# Redesigning an antibody Fv against a bacterial biotin carboxyl carrier protein

The target is the biotin carboxyl carrier protein subunit of a bacterial acetyl-CoA carboxylase.

Target sequence: MLSPMPGKIITVLVKSGDVVKKGDTLLIMEAMKMEHAIKASKDGKVIKVFFEEGEQIEGGIELVEMEN

Starting heavy (HC) and light (LC) chains, each numbered sequentially: VH: QVQLQQSGAELVKPGASVKLSCKASGYTFTDYYMNWVRQRPEQGLEWIGWIDPEDGETQYNEKFKGKATLTTDTSSSTAYMQLSRLTSEDSAVYFCARSELHSALDYWGQGTLVTVSA VL: DIVMTQSPATLSVTPGDRVSLSCRASQSIDVKLHWYQQKSHESPRLLIKYAKKLQSGIPSRFSGSGSGSDFTLSINSVEPEDVGVYYCQNYYNEISTFGAGTKLELK

Structure prediction before any mutation:
């Protein structure tokens, strides 16, 4: 799961070990005064969440690692 | 350590205006929106509007357009709300509350009681 | 405009009860739903943001669930200090809306 643009993590809604469905919101980030929901692209298990609330991130960086 | 300290109670006559203040401390004032919320006696919460202290942008609940005017003074980390043409329906407690963008209201002031009485 | 409907309006409980408070949005708001507690003569306090994210300093007996239009605040073992009014809130198109509240009281 990659960030679509540079921004700030507003909240993280999942942790390692969580099972998610396609379309579930994993985290909320802010860019250009807009909130963006980062959603699961597939069903699966969350392996790792790379960032915490409040961190600045670059575009195209991996935010969440999913099990294959 | 985030604190929002609101100004003291107001007793005013119908038709008057009042300017309420909300002084912020413990965080970078311009990084967060300031929201205002009304609570009339024994009633629920009504969102009035927000202001972005960084550029002065505002958004209002349509119900409060023309009634409330939001401003800030970044040098003193203080948000203001002016209420105009007061009537008895404006008697309420008014809260300020901080948010990151259009998110949750994570810290609240103690509220300011406004009583409009002839 | 989004209407937030909270139920029940009042909930009478005994300490130790597990309780659930409902909040329904008139249209889907994804997870953009926040919960507040207001005790008598106090300011509201944020309990949960984005449907399920428990805030720092809030007891773990509180939890939130739901997405879309149906949301629940749960208290798994009510304590006397939990008496108060609980509000849900959302933002839509930069406009915020609160529900009417659920009053939690002791029997």
């Amino acid at each position: 799961m990659l960030s679509p643009m540079p921004g700030k993590i507003i909240t993280v809604l999942v942790k390692s070990g969580d099972v998610v469905k396609k379309g579930d919101t994993l985290l909320i980030m802010e860019a250009m005064k807009m909130e963006h929901a980062i959603k699961a692209s597939k069903d699966g298990k969350v392996i790792k969440v790379f960032f915490e609330e409040g961190e600045q991130i670059e575009g195209g960086i991996e935010l969440v690692e999913m099990e294959n | 350590q985030v604190q929002l300290q609101q100004s003291g109670a107001e007793l005013v006559k119908p038709g008057a205006s009042v300017k309420l203040s909300c002084k912020a401390s413990g965080y970078t004032f311009t990084d967060y929106y300031m929201n205002w919320v009304r609570q009339r006696p024994e009633q629920g919460l009504e969102w009035i509007g927000w202001i972005d202290p960084e550029d002065g942008e505002t958004q209002y609940n349509e119900k409060f357009k023309g009634k409330a005017t939001l401003t800030t003074d970044t040098s003193s980390s203080t948000a203001y709300m002016q209420l105009s043409r007061l009537t008895s329906e404006d008697s309420a407690v008014y809260f300020c509350a901080r948010s990151e963008l259009h998110s949750a209201l994570d810290y609240w002031g103690q509220g300011t009681l406004v009583t409009v009485s002839a | 405009d989004i209407v937030m409907t909270q139920s029940p309006a009042t909930l009478s409980v005994t300490p130790g009860d597990r309780v659930s408070l409902s909040c329904r949005a008139s249209q889907s708001i994804d997870v953009k739903l926040h919960w507040y507690q207001q005790k008598s003569h106090e300011s509201p306090r944020l309990l949960i943001k984005y449907a399920k994210k428990l805030q720092s300093g809030i007891p773990s007996r509180f939890s939130g669930s739901g997405s879309g239009s149906d949301f629940t605040l749960s208290i798994n073992s009510v304590e006397p200090e939990d008496v108060g009014v609980y509000y849900c809130q959302n933002y839509y198109n930069e406009i915020s809306t609160f529900g009417a509240g659920t009053k939690l009281e002791l029997k």

Every structure and effect on binding described here is computed, not measured.

## HC Leu101→Tyr + LC Asp30→Asn

Is predicted binding better with this pair?

Result: No, it is far worse than for the starting design, our reference. HC Leu101 packs against target Glu30 and Lys33, while LC Asp30 hydrogen-bonds to target Thr25 and forms a salt bridge with Lys39. With one enlarged and the other neutralized, no reliable complex emerges.

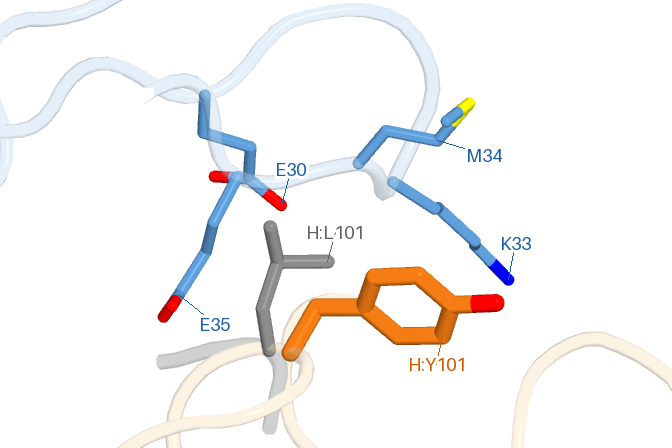
HC Leu101→Tyr by target Glu30, Lys33, Met34 and Glu35, with the old side chain gray, the new orange and the target blue. Dashes in these pictures mark polar contacts in a single prediction; the text counts only contacts that most of the models share.

## LC Tyr91→Glu

Does this replacement disrupt association?

Result: No, predicted association is about the same. The tyrosine has no stable contact to lose, and the glutamate puts a like charge near target Glu35 at no evident cost. The reference stays.

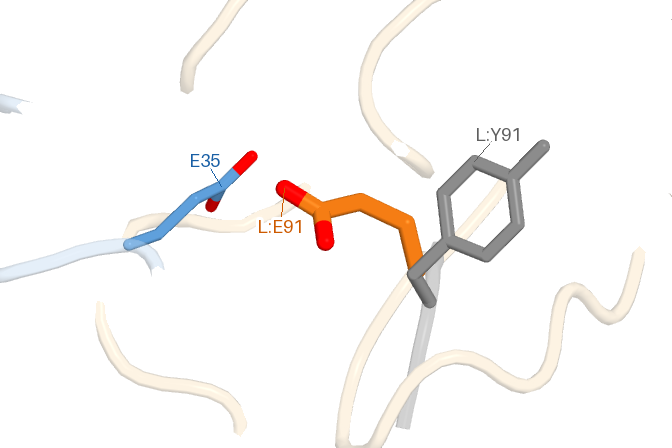
LC Tyr91→Glu by target Glu35.

## HC Tyr33→Asp + HC Asp52→Glu + HC Ser103→Asn + LC Lys49→Gly

What do these do to complex formation?

Result: It is predicted to be disfavored. In the reference, HC Asp52 pairs with target Lys33 and LC Lys49 with target Glu53; the other two only graze the target. Disturbing those salt bridges may matter, but the model is too uncertain to tell.

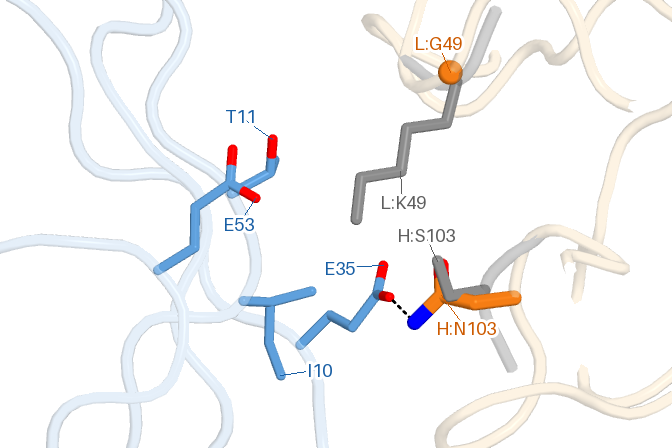
HC Ser103→Asn and LC Lys49→Gly by target Ile10, Thr11, Glu35 and Glu53.

## HC Leu101→Val

Which direction does binding move?

Result: Sharply upward, by prediction, making this the new reference. Valine keeps target Glu30 and Lys33 and adds Met34 and Glu35. Its shorter side chain may let the surfaces settle differently: HC Thr30 and Tyr33 engage target Lys33, and LC Lys32 packs on target Glu35. The gain comes although HC Asp55 and Glu57 lose their salt bridges to target Lys33.

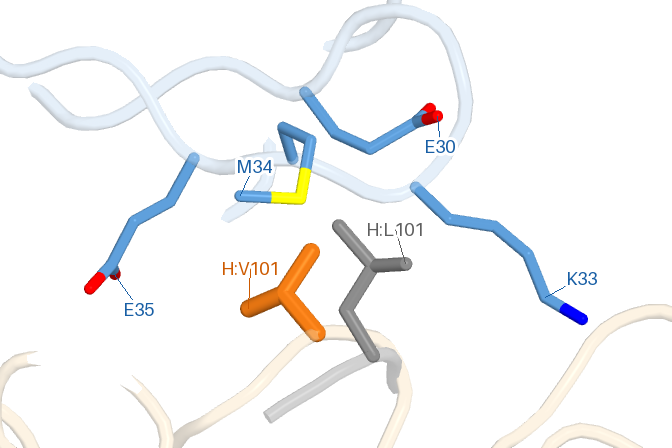
HC Leu101→Val by target Glu30, Lys33, Met34 and Glu35.

## HC Asp31→Glu + HC Val101→Arg + HC His102→Val + LC Asp30→Asn

Is binding better after these replacements?

Result: No, it is predicted to be far worse, with no dependable binding geometry. A long cation replaces snug HC Val101, HC His102 no longer offers its ring to target Met34, and LC Asp30 loses its charge. Any of these could be responsible.

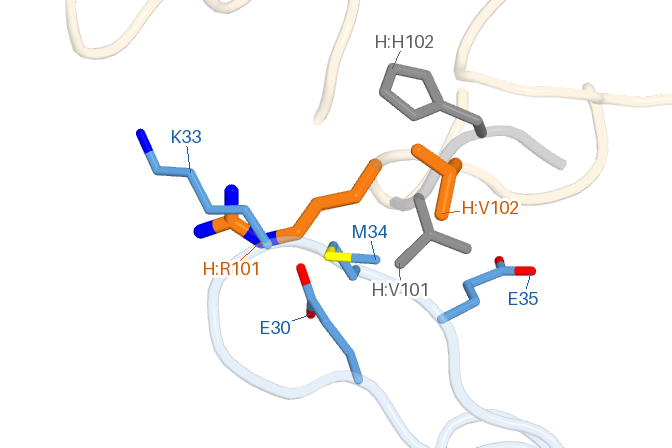
HC Val101→Arg and HC His102→Val by target Glu30, Lys33, Met34 and Glu35.

## HC His102→Tyr

Does this swap disrupt association?

Result: Yes, predicted association suffers greatly. Histidine packs on target Met34, whereas tyrosine only brushes Lys33 and Glu35. HC Val101 loses target Glu35, and HC Asp55 and Glu57 displace Thr30 and Tyr33 as partners of target Lys33. In this setting, the larger ring seems to undo valine's fit.

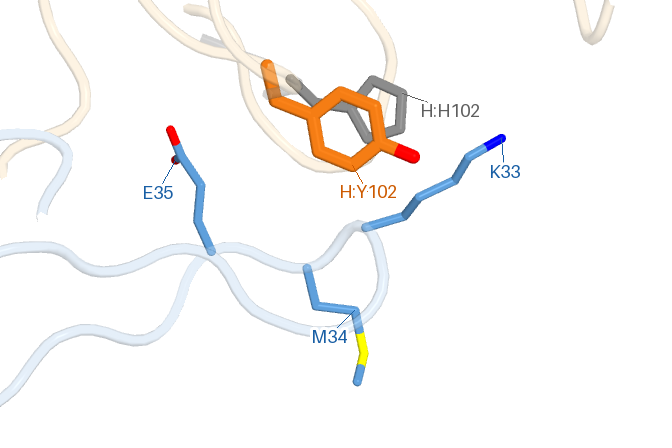
HC His102→Tyr by target Lys33, Met34 and Glu35.

## HC Tyr32→Gln + HC Asp52→Glu + LC Asp30→His + LC Lys52→Tyr

How does complex formation respond?

Result: It is predicted to be strongly disfavored. The set alters the acids paired with target Lys33 and Lys39, along with LC Lys52, which packs on target Leu13 and hydrogen-bonds to its backbone. No trustworthy model remains to separate the effects.

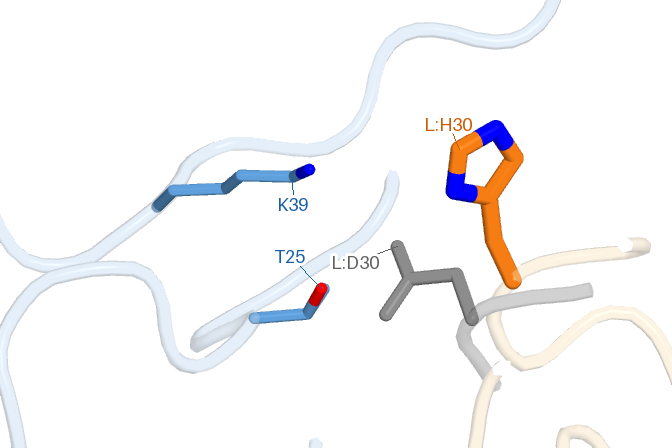
LC Asp30→His by target Thr25 and Lys39.

## HC Tyr33→Met + HC His102→Asn + LC Lys49→Gln + LC Tyr50→His

Which way does binding go?

Result: Steeply downward in the prediction. LC Tyr50 covers target Ile10, Thr11, Leu13, Ile28 and Glu35; histidine packs only on Thr11 and Ile28. HC Met33 lets go of target Lys33, HC Asn102 leaves target Met34, and LC Gln49 cannot keep the salt bridge to target Glu53. New hydrogen bonds apparently fail to repay these losses.

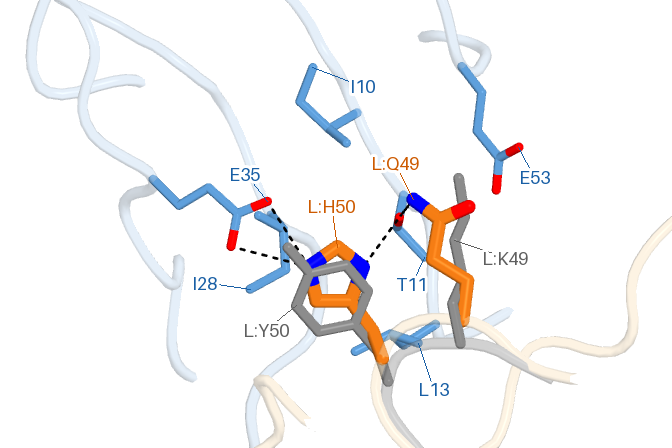
LC Tyr50→His and LC Lys49→Gln by target Ile10, Thr11, Leu13, Ile28, Glu35 and Glu53.

## HC Thr30→Lys + HC Tyr32→Val + HC Tyr33→His + HC Glu54→Asp

Is binding better with this set?

Result: No, the prediction is far worse. All four original residues border target Lys33, with HC Thr30 hydrogen-bonding, Tyr33 packing and Glu54 forming a salt bridge. None of the replacements holds a lasting contact, which probably leaves that lysine poorly enclosed.

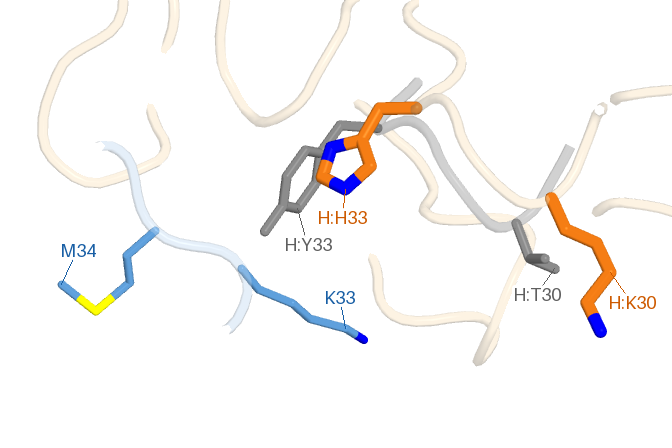
HC Tyr33→His and HC Thr30→Lys by target Lys33 and Met34.

## LC Tyr91→Glu, alongside HC Val101

Does the glutamate disrupt association in this background?

Result: Yes, predicted association weakens. It again sits near target Glu35, but now HC Val101 loses that residue, and HC Thr30 and Tyr33 lose their grips on target Lys33. Charge repulsion may unsettle the arrangement that valine favors.

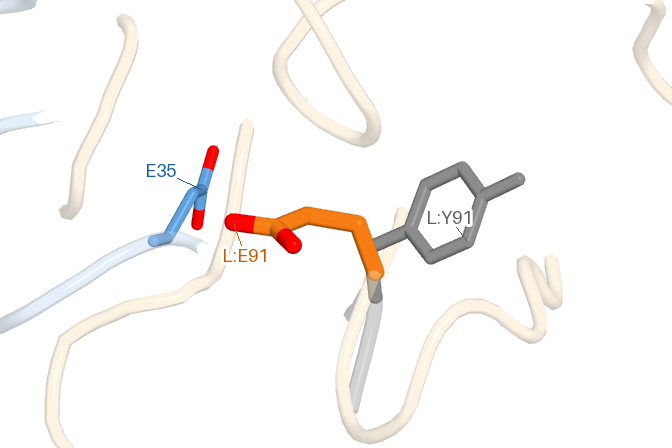
LC Tyr91→Glu by target Glu35.

## HC Pro53→His + HC Val101→Ile + LC Asp30→Glu + LC Tyr50→Arg

What is the outcome for complex formation?

Result: It is predicted to be heavily disfavored, and no convincing complex forms. Arginine seems a poor substitute for LC Tyr50 on a largely hydrophobic patch, though the subtler changes at HC 101 and LC 30 also affect contacting residues.

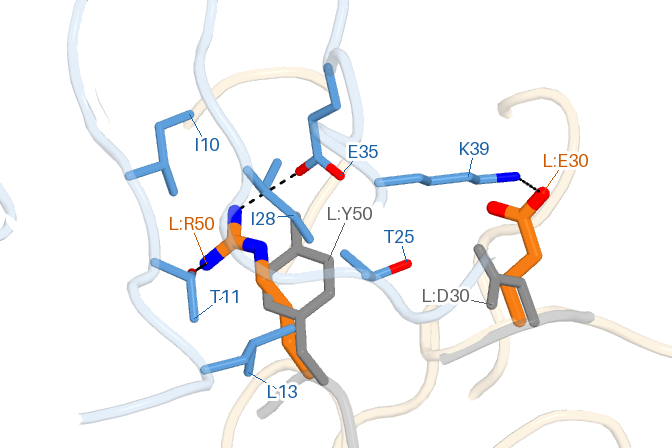
LC Tyr50→Arg and LC Asp30→Glu by target Ile10, Thr11, Leu13, Thr25, Ile28, Glu35 and Lys39.

## HC Val101→Phe + HC Asp106→Glu + LC Lys32→Thr + LC Tyr91→His

Where does binding move?

Result: Downward, as modeled. HC Phe101 keeps valine's partners, and LC His91 gains a hydrogen bond to target Glu35. However, LC Thr32 gives up lysine's salt bridge to that glutamate, and HC Glu106 approaches the like-charged target Glu53. Electrostatics may explain the decline.

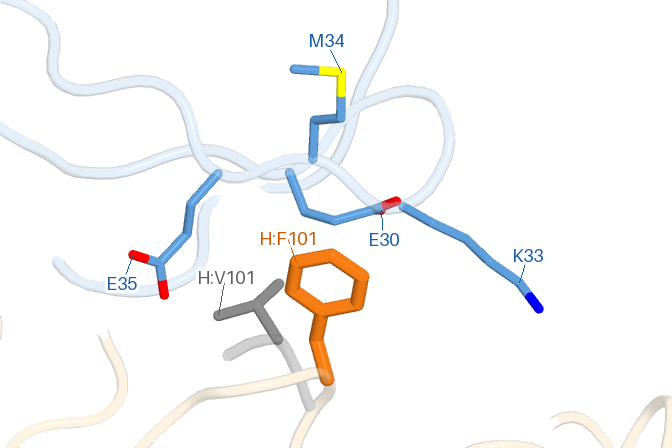
HC Val101→Phe by target Glu30, Lys33, Met34 and Glu35.

## HC Val101→Leu + HC His102→Tyr + LC Lys32→Phe + LC Tyr91→Glu

Is binding better after this combination?

Result: Better, yes, by prediction, and it becomes the reference. HC Leu101 covers less than valine, but HC Tyr102 now packs on target Met34 and Glu35 and hydrogen-bonds to the Glu35 backbone. LC Phe32 trades a salt bridge for packing that reaches target Ile28, while LC Glu91 still faces a like charge. HC Asp55 and Glu57 rejoin target Lys33.

Three of these replacements would each be a step back from the valine design alone, so the gain appears to depend on their context.

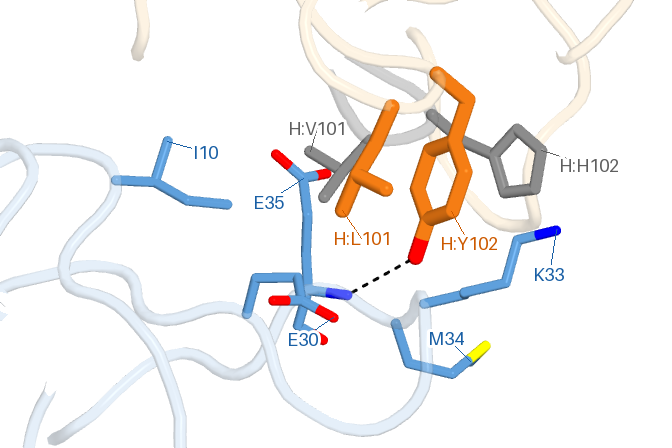
HC Val101→Leu and HC His102→Tyr by target Ile10, Glu30, Lys33, Met34 and Glu35.

## HC Ser103→Val + LC Lys52→Gln

Does this pair disrupt association?

Result: Yes, severely, in the prediction. LC Gln52 preserves both interactions with target Leu13. HC Val103, lacking a hydroxyl, loses serine's hydrogen bond to target Glu35, and neighboring HC Tyr102 slips off target Met34. That makes valine the likelier cause, though it is not tested alone.

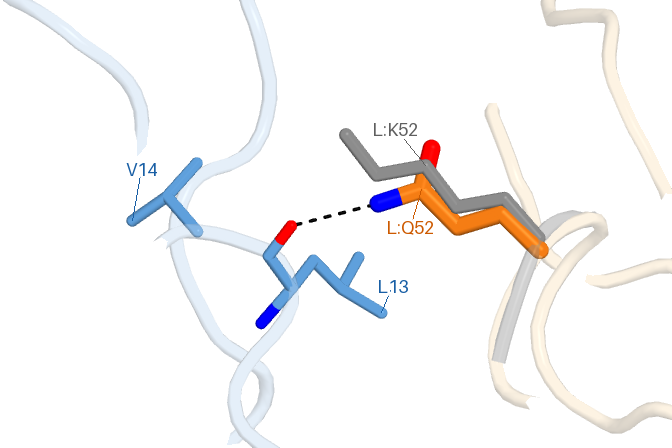
LC Lys52→Gln by target Leu13 and Val14.

## HC Asp52→Ser + HC Leu101→Asn + HC Ser103→Thr + LC Asp30→Tyr

How does complex formation fare?

Result: It is predicted to be greatly disfavored, with no credible placement of the antibody. The acids pairing with target Lys33 and Lys39 at HC 52 and LC 30 disappear, and hydrophobic HC Leu101 turns polar. Each could plausibly contribute.

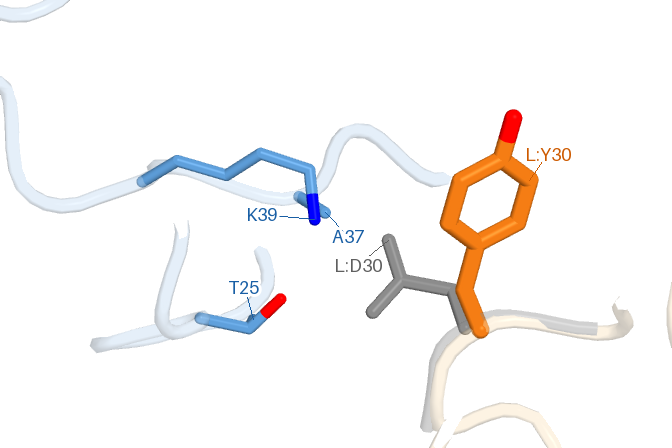
LC Asp30→Tyr, laid onto the earlier design's pose, by target Thr25, Ala37 and Lys39.

## HC Glu57→Asp + HC Leu101→Gly + LC Phe32→Tyr + LC Glu94→Gly

Which direction does binding take?

Result: The prediction moves downward. HC Asp57 and LC Tyr32 retain their predecessors' contacts, and LC 94 remains peripheral. HC Gly101, however, has no side chain to pack on target Glu30 and Lys33, and HC Tyr102 loses its hydrogen bond to target Glu35. A looser heavy-chain loop is a plausible explanation.

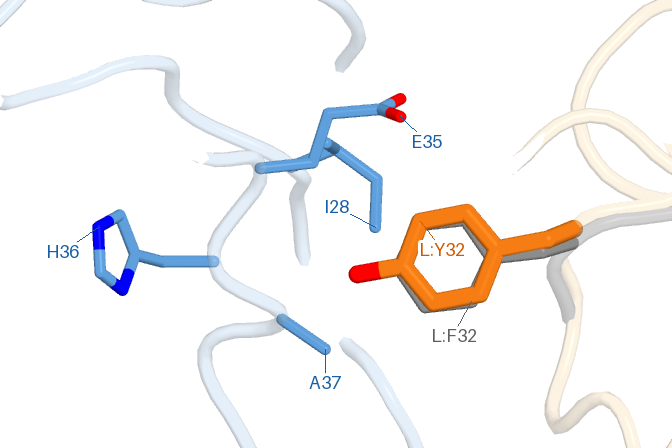
LC Phe32→Tyr by target Ile28, Glu35, His36 and Ala37.

## LC Lys49→Thr + LC Ser96→Leu

Is binding better with these two?

Result: Yes, predicted binding improves, giving a new reference. Neither new residue touches the target steadily, and the salt bridge from LC 49 to target Glu53 is gone. LC Phe32 gains target Ala37, hinting at an indirect adjustment, but the contacts do not really explain the improvement.

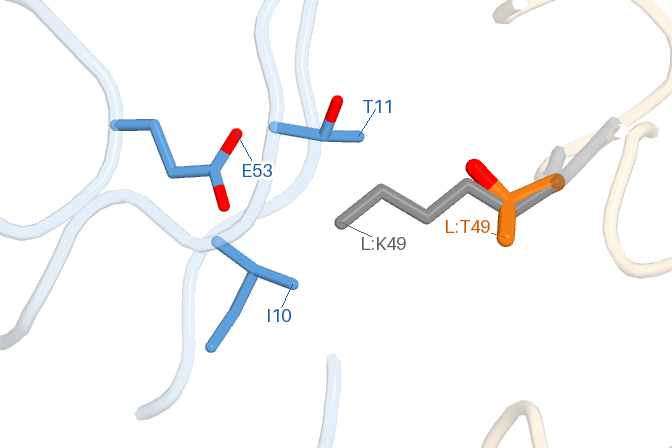
LC Lys49→Thr by target Ile10, Thr11 and Glu53.

## LC Phe32→Asn

Does this replacement disrupt association?

Result: Yes, predicted association falls drastically, and no reliable complex is found. Phenylalanine lies across target Ile28, Glu35 and Ala37, a surface that small, polar asparagine probably cannot cover.

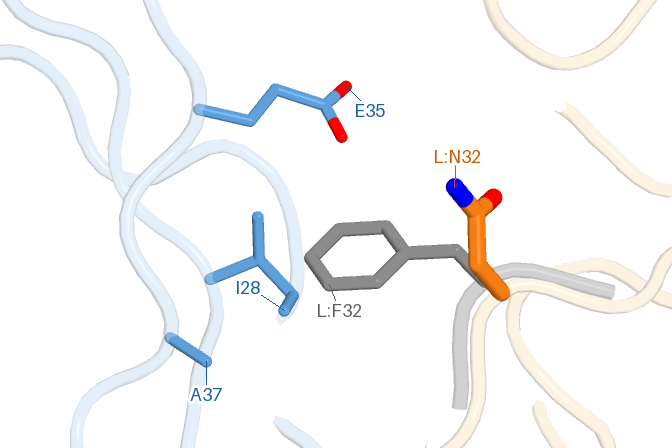
LC Phe32→Asn by target Ile28, Glu35 and Ala37.

## What this target wants

The best design carries HC His102→Tyr + LC Lys32→Phe + LC Lys49→Thr + LC Tyr91→Glu + LC Ser96→Leu. Its interface is modeled confidently, and its predicted binding is far better than at the start.

Final sequence: VH: QVQLQQSGAELVKPGASVKLSCKASGYTFTDYYMNWVRQRPEQGLEWIGWIDPEDGETQYNEKFKGKATLTTDTSSSTAYMQLSRLTSEDSAVYFCARSELYSALDYWGQGTLVTVSA VL: DIVMTQSPATLSVTPGDRVSLSCRASQSIDVFLHWYQQKSHESPRLLITYAKKLQSGIPSRFSGSGSGSDFTLSINSVEPEDVGVYYCQNEYNEILTFGAGTKLELK

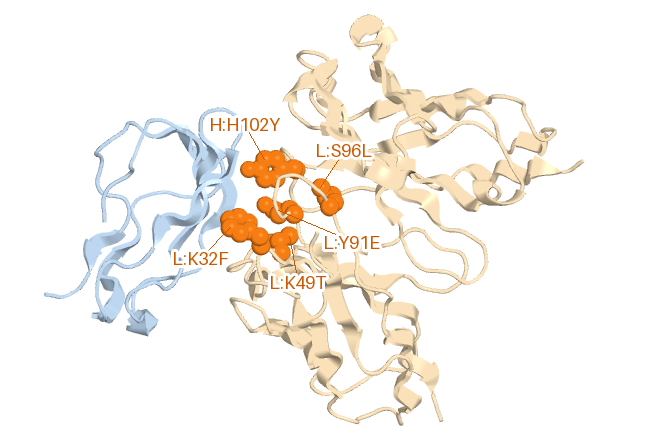
The final complex, with the target pale blue, the binder pale orange and side chains that differ from the start as orange spheres.

The predictions favor acids facing the target's lysines: HC Asp52, Asp55 and Glu57 at Lys33, HC Glu100 at Lys8, and LC Asp30 at Lys39. Every design replacing HC Asp52 or LC Asp30 fares worse, though always with other changes present.

They also favor broad packing: LC Tyr50 over target Ile10, Thr11, Leu13 and Ile28, LC Phe32 over target Ile28, Glu35 and Ala37, and HC Tyr33 against target Lys33. At the edge, LC Lys52 and Lys53 hydrogen-bond to the target's backbone.

Along target residues 30 to 35, the preferred heavy-chain loop has valine or leucine at 101, a ring at 102 and serine at 103. Choose these with their neighbors: HC Val101 works with His102, while Tyr102 works in the design with HC Leu101, LC Phe32 and LC Glu91.

The models argue against small polar residues at LC 32, giving up LC Tyr50, or stripping the side chains around target Lys33. Salt bridges alone are a poor guide, since each predicted improvement gives up at least one.